The binder covers a largely hydrophobic surface on a thiol reductase thioredoxin from Gracilibacillus, formed by two helical stretches and a neighbouring loop. It is a minibinder of 82 residues. Every statement about binding here is a computed judgement on a modelled structure, and neither has been measured.

Target: MNEFGSIYYQEDLDHLIQNHTLSLLFVSQKNCSVCQSLLPLIKQVMQKYPMVKLGYIRADQFPSIAGIYSIFTAPAVLFFVEGKEYFRDVRFVPIQAFSEKVNKIYSHFY

Starting binder: SDAPVKLGKEILSNPKNKLAFKYQAKAALKSKDGKLKEYAEIFIKIFGLEDLDELDEDSEDYEEFLAIGQQLFGFFIWMFNQ

The binder's fourth helix lies across this surface, running from target Ser33 and Val34, past Leu38, Leu41 and the loop around Phe92, to Lys48 and Ser99. All mutations are in the binder, and each design is compared with its parent, the best design so far.

The first design changes glutamine 71 to asparagine and isoleucine 77 to valine, and is predicted to bind far better. Gln71 only rested against target Leu38. The shorter Asn71 keeps that contact, adds Phe92 and hydrogen bonds to the target backbone at Arg91 and Val93. Val77 withdraws almost entirely from target Gln96, while binder Glu63 gains a salt bridge to Arg91 and binder Ala67 meets Val34. The backbone bonds are the likeliest explanation, though the mutations are not separated here. Both carry forward.

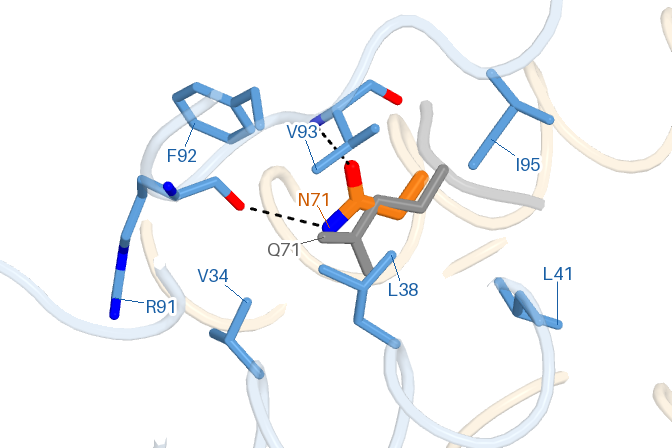
Glutamine 71 to asparagine near Leu38, Arg91, Phe92 and Val93, with the old side chain gray, the new one orange and target residues blue. Here and below, any dashes link polar atoms that lie close in one sampled model; a bond that most other predictions lack is treated as absent in the text.

Mutating phenylalanine 75 to arginine is predicted to weaken binding greatly. The ring sat among target Leu41, Gln44, Val45 and Ile95. With arginine the binder adopts a different pose, and the new side chain just grazes target Ser37. A charge is probably too costly to bury in that greasy patch.

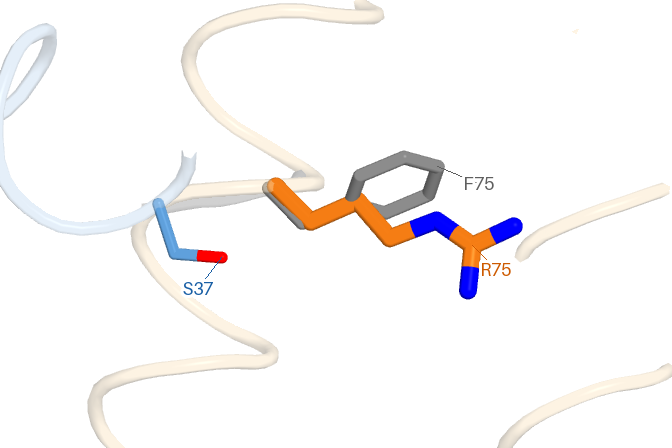
Phenylalanine 75 to arginine beside target Ser37, with the old binder laid onto the new pose.

With leucine 66 to tyrosine and asparagine 71 to tyrosine, the design is expected to be a weaker binder. Position 66 makes no lasting contact either way. Tyr71 spreads over target Val34, Leu38, Phe92 and Val93 and keeps the backbone bond to Val93, but not to Arg91. The salt bridge also goes, as do the contacts of binder Lys16 and Ile68 with target Ser33. Added bulk apparently fails to repay these losses.

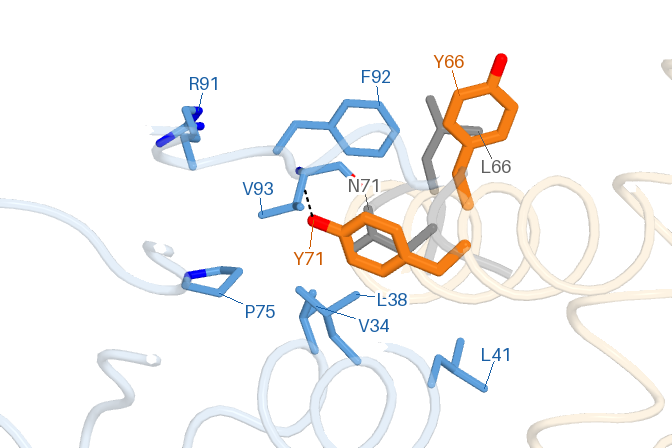
Asparagine 71 to tyrosine and leucine 66 to tyrosine, with target Val34, Leu38, Arg91, Phe92 and Val93.

Next comes asparagine 17 to glutamate, which is predicted to bind far worse. Asn17, on the second helix, only brushes target Ser37, yet the variant cannot be placed reliably on the target. A charge at the interface rim may be unwelcome, but so faint a contact does not explain the result.

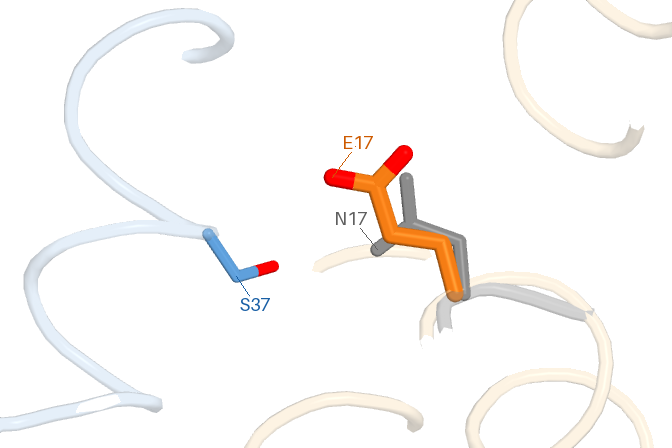
Asparagine 17 to glutamate near target Ser37, with the variant laid onto the parent's pose.

Changing tryptophan 78 to tyrosine and methionine 79 to proline is predicted to weaken binding sharply. Trp78 covered target Val45, Lys48, Ile95 and Ser99, hydrogen bonding to the last. Tyr78 reaches only Gln96 and Ser99, and binder Gln82 loses its bond to Lys48. Position 79 has no steady contact, but proline lacks the backbone NH a helix needs and could distort this end.

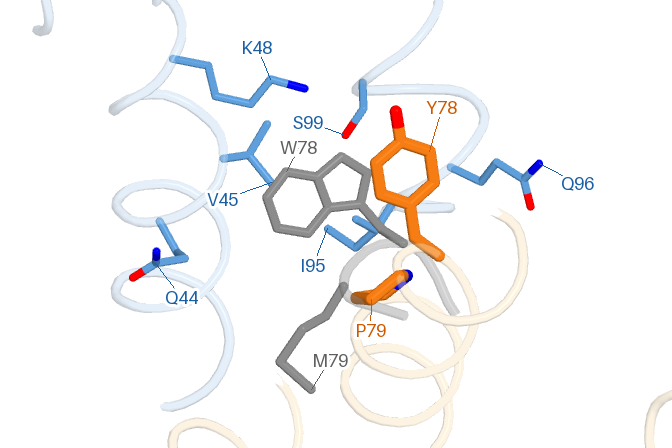
Tryptophan 78 to tyrosine and methionine 79 to proline, with target Val45, Lys48, Gln96 and Ser99.

On its own, tryptophan 78 to tyrosine leaves predicted binding about the same. The smaller ring still lies against target Val45, Ile95 and Ser99, so the Lys48 contact and the Ser99 hydrogen bond seem dispensable. This points to proline as the main trouble in the previous design. The parent keeps Trp78.

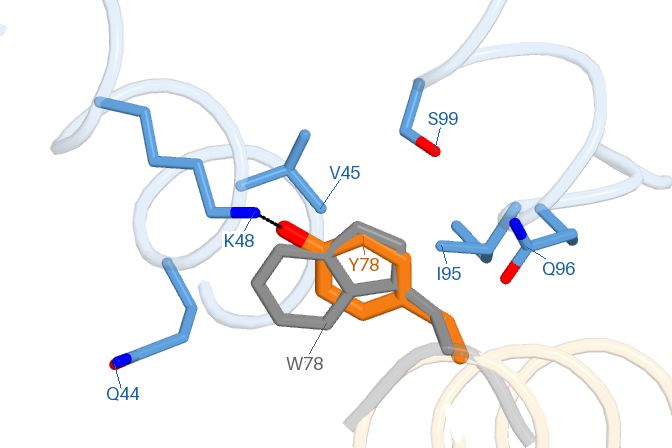
Tryptophan 78 to tyrosine among target Val45, Lys48, Ile95 and Ser99.

The design pairing leucine 66 to methionine with tryptophan 78 to threonine is predicted to bind worse. Met66 scarcely reaches target Phe92. Thr78 touches target Ile95 and Gln96 and bonds to the Gln96 backbone, but leaves Val45, Lys48 and Ser99. Binder Lys16 also loses its bond to Ser33. Threonine is plausibly too small to replace a ring, though its effect is not isolated.

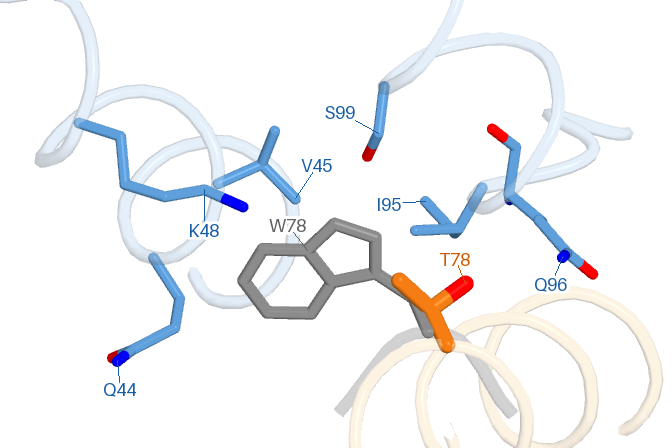
Tryptophan 78 to threonine, with target Val45, Ile95, Gln96 and Ser99.

A much weaker binder is expected from asparagine 71 to phenylalanine together with asparagine 81 to threonine. No dependable pose emerges. Asn81 had no steady hold on the target, so suspicion falls on Phe71, whose ring cannot reproduce the hydrogen bonds to the target loop.

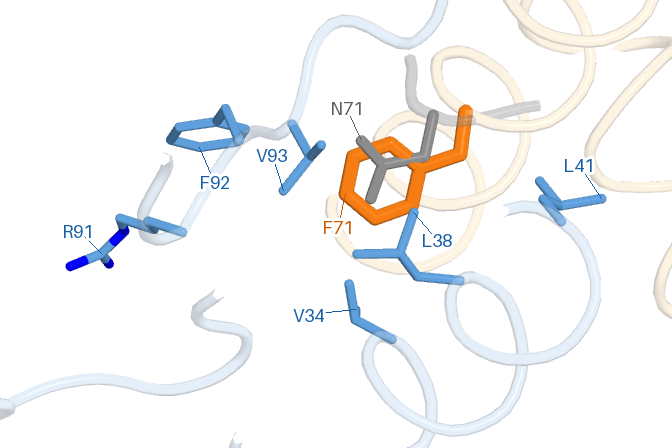
Asparagine 71 to phenylalanine near target Leu38, Arg91, Phe92 and Val93.

Phenylalanine 21 to leucine, combined with valine 77 to isoleucine, is predicted to strengthen binding. Neither new residue holds a steady contact with the target, and Val77 had only skimmed target Gln96, so contacts do not explain the gain. Packing within the binder may matter. This design becomes the parent, keeping Asn71, adding Leu21 and restoring the original Ile77.

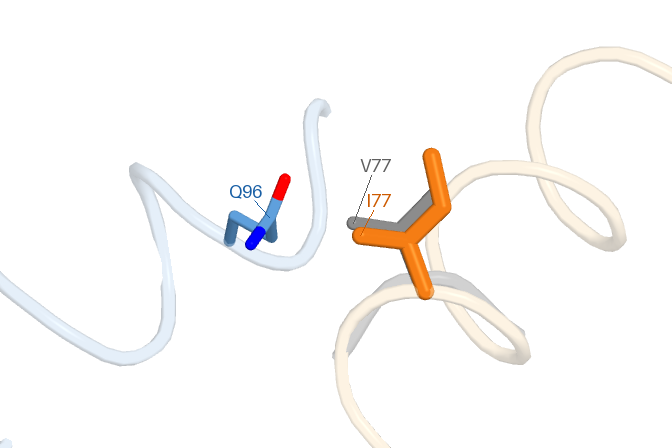
Valine 77 to isoleucine beside target Gln96.

Trimming alanine 67 to glycine is predicted to weaken binding considerably. The alanine methyl rested on target Val34, whereas glycine makes only glancing contact with Val34 and Phe92, and the salt bridge from binder Glu63 disappears. Lost packing and a more flexible helix could both contribute.

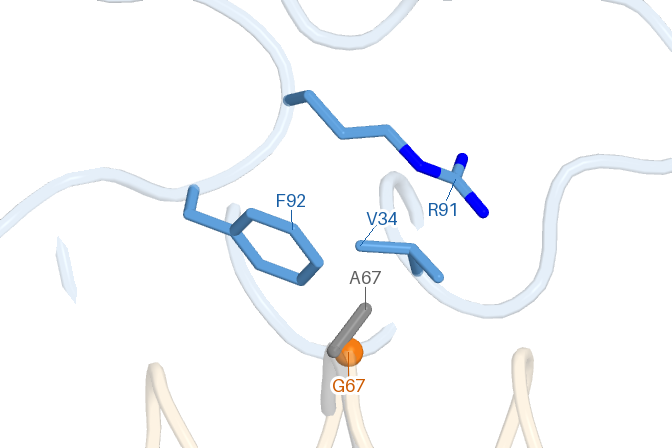
Alanine 67 to glycine, with target Val34, Arg91 and Phe92.

With asparagine 71 to isoleucine, the design is predicted to bind much worse. Ile71 retains target Leu38 but gives up Phe92 and the backbone bonds. Binder Ala67 slips off Val34, although binder Ile11 gains contact with Leu41. This single mutation suggests that the target loop needs a polar partner.

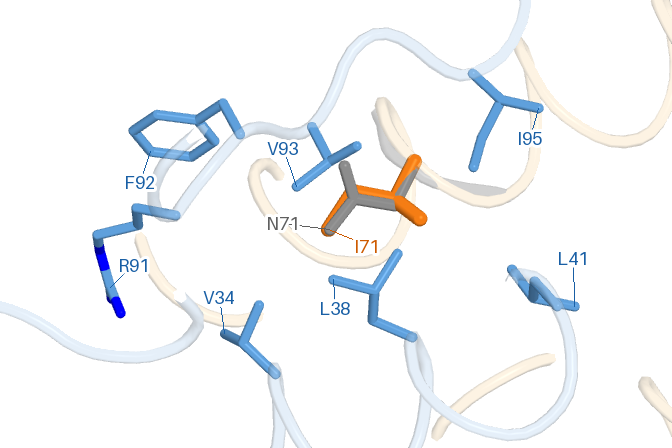
Asparagine 71 to isoleucine among target Leu38, Arg91, Phe92 and Val93.

Combining asparagine 71 to tyrosine with tryptophan 78 to serine gives what is expected to be a far weaker binder. The model finds no trustworthy placement. Replacing both the amide at the target loop and the ring over target Val45 and Ile95 may leave too little to locate the helix.

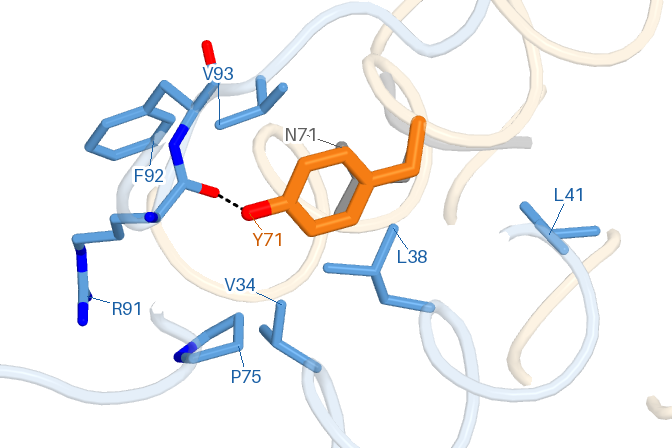
Asparagine 71 to tyrosine, with target Val34, Leu38, Phe92 and Val93.

Isoleucine 11 to leucine plus phenylalanine 75 to leucine is predicted to weaken binding substantially. Leu11, on the first helix, sits more firmly against target Leu41. Leu75 keeps target Leu41, Gln44 and Ile95 but falls short of Val45. Hydrophobicity alone may be insufficient without the ring's reach, though Leu11 could share the blame.

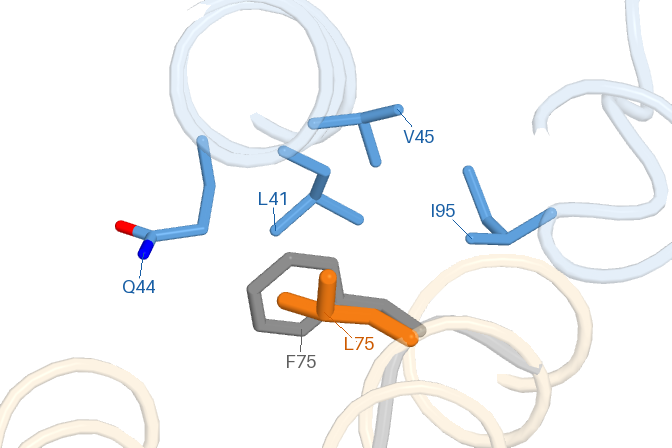
Phenylalanine 75 to leucine among target Leu41, Gln44, Val45 and Ile95.

Shortening isoleucine 68 to valine yields a design predicted to bind worse. Valine stays on target Val34 and Ser37 but no longer reaches Ser33. Binder Asn17 loses a hydrogen bond to Ser37, and binder Glu64 loses its packing against Ser33. Removing a single carbon seems to loosen this whole corner.

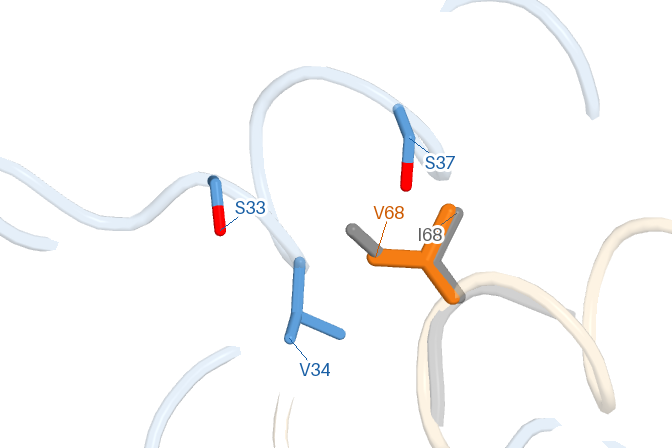
Isoleucine 68 to valine beside target Ser33, Val34 and Ser37.

The design with asparagine 71 to glutamine and leucine 72 to methionine is expected to be a much weaker binder. Gln71 still meets target Leu38 and Phe92 and bonds to the Val93 backbone, but misses that of Arg91. Met72 only skims target Ser37 and Leu41, where leucine lay snugly on Leu41. Binder Glu63, Glu64 and Ala67 lose contacts too. The longer side chains may unseat the helix, with each one's share unknown.

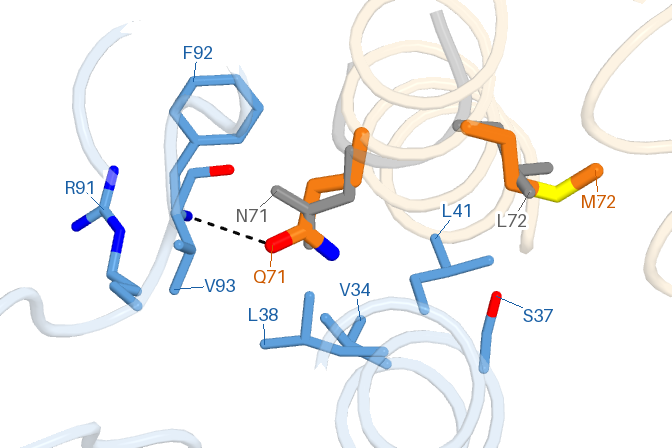
Asparagine 71 to glutamine and leucine 72 to methionine, with target Leu38, Leu41, Arg91 and Val93.

Mutating glutamate 64 to glutamine and tryptophan 78 to tyrosine is predicted to weaken binding. Gln64 stays against target Ser33 without hydrogen bonding to it, and Tyr78 again covers target Val45, Ile95 and Ser99. Since tyrosine alone made little difference in an earlier parent, losing the Glu64 carboxylate is the likelier cause.

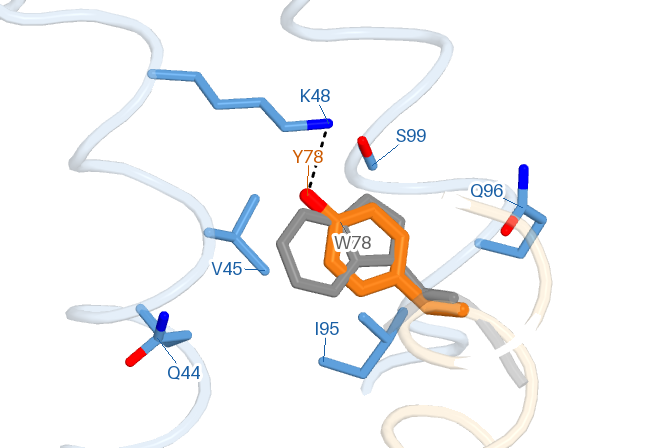
Tryptophan 78 to tyrosine, with target Val45, Ile95 and Ser99.

Asparagine 71 to leucine is predicted to bind far worse. Leucine is close to asparagine in shape and touches target Leu38, Phe92 and Val93, but its side chain cannot hydrogen bond. Binder Glu63, Ala67 and Gln70 also lose their contacts with target Arg91, Val34 and Phe92, respectively. The amide appears to hold the neighbouring helix turns in place.

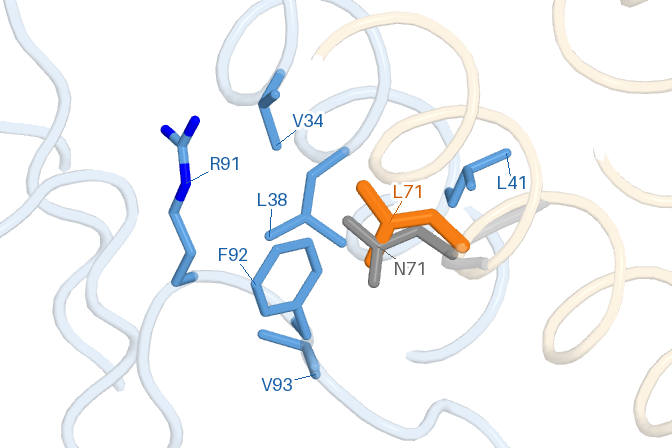
Asparagine 71 to leucine near target Leu38, Arg91, Phe92 and Val93.

A far weaker binder is expected when glutamate 64 to aspartate accompanies isoleucine 68 to leucine. Asp64 abandons target Ser33 for a salt bridge with Arg91, which binder Glu63 loses. Leu68 keeps only target Ser37, and binder Ala67 leaves Val34. Exchanging one salt bridge for another seems to do little to offset the lost hold on Ser33 and Val34.

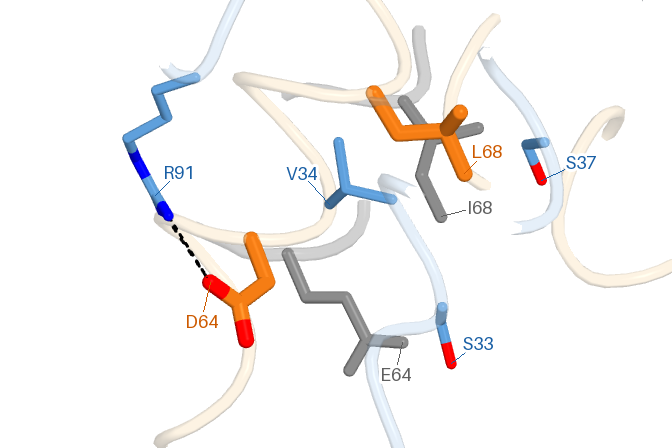
Isoleucine 68 to leucine and glutamate 64 to aspartate, with target Ser33, Val34, Ser37 and Arg91.

Enlarging alanine 67 to isoleucine is predicted to strengthen binding. Ile67 keeps target Val34 and extends to Arg91, while binder Ile11 settles against Leu41. The Glu63 salt bridge and the packing of binder Glu64 on Ser33 are lost, so the added nonpolar contact apparently outweighs them. The mutation is kept.

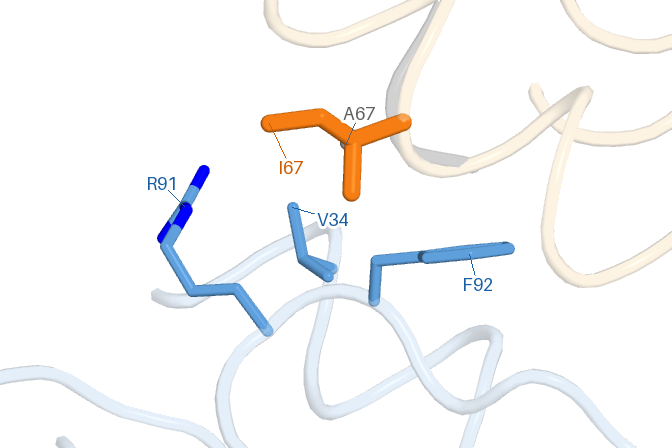
Alanine 67 to isoleucine, with target Val34, Arg91 and Phe92.

This design is the best overall and is predicted to bind far better than the start, with a confidently modelled interface. It carries phenylalanine 21 to leucine, alanine 67 to isoleucine and glutamine 71 to asparagine.

Final binder: SDAPVKLGKEILSNPKNKLALKYQAKAALKSKDGKLKEYAEIFIKIFGLEDLDELDEDSEDYEEFLIIGQNLFGFFIWMFNQ

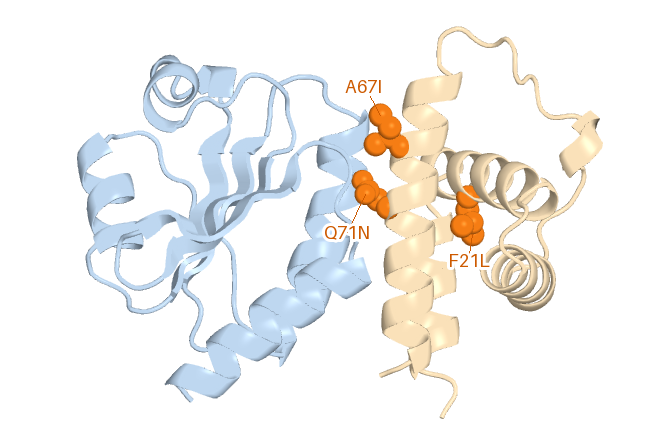
The final complex, with the target pale blue, the binder pale orange and side chains that differ from the start as orange spheres.

For this target, the predictions favor a mostly hydrophobic helix face with a precisely sized polar residue at binder position 71. Asparagine there bonds to the target backbone at Arg91 and Val93, and every design replacing it fares worse. They favor isoleucine at 67 and 68 around target Val34, leucine at 72 on Leu41, phenylalanine at 75 reaching Val45 and Ile95, and tryptophan or tyrosine at 78. At the rim, binder Asn17 and probably Glu64 are worth keeping, while the Glu63 salt bridge can be traded for packing. The predictions argue against arginine at 75, glutamate at 17, glycine or proline in the contact helix, and smaller side chains at 68 or nonaromatic ones at 78.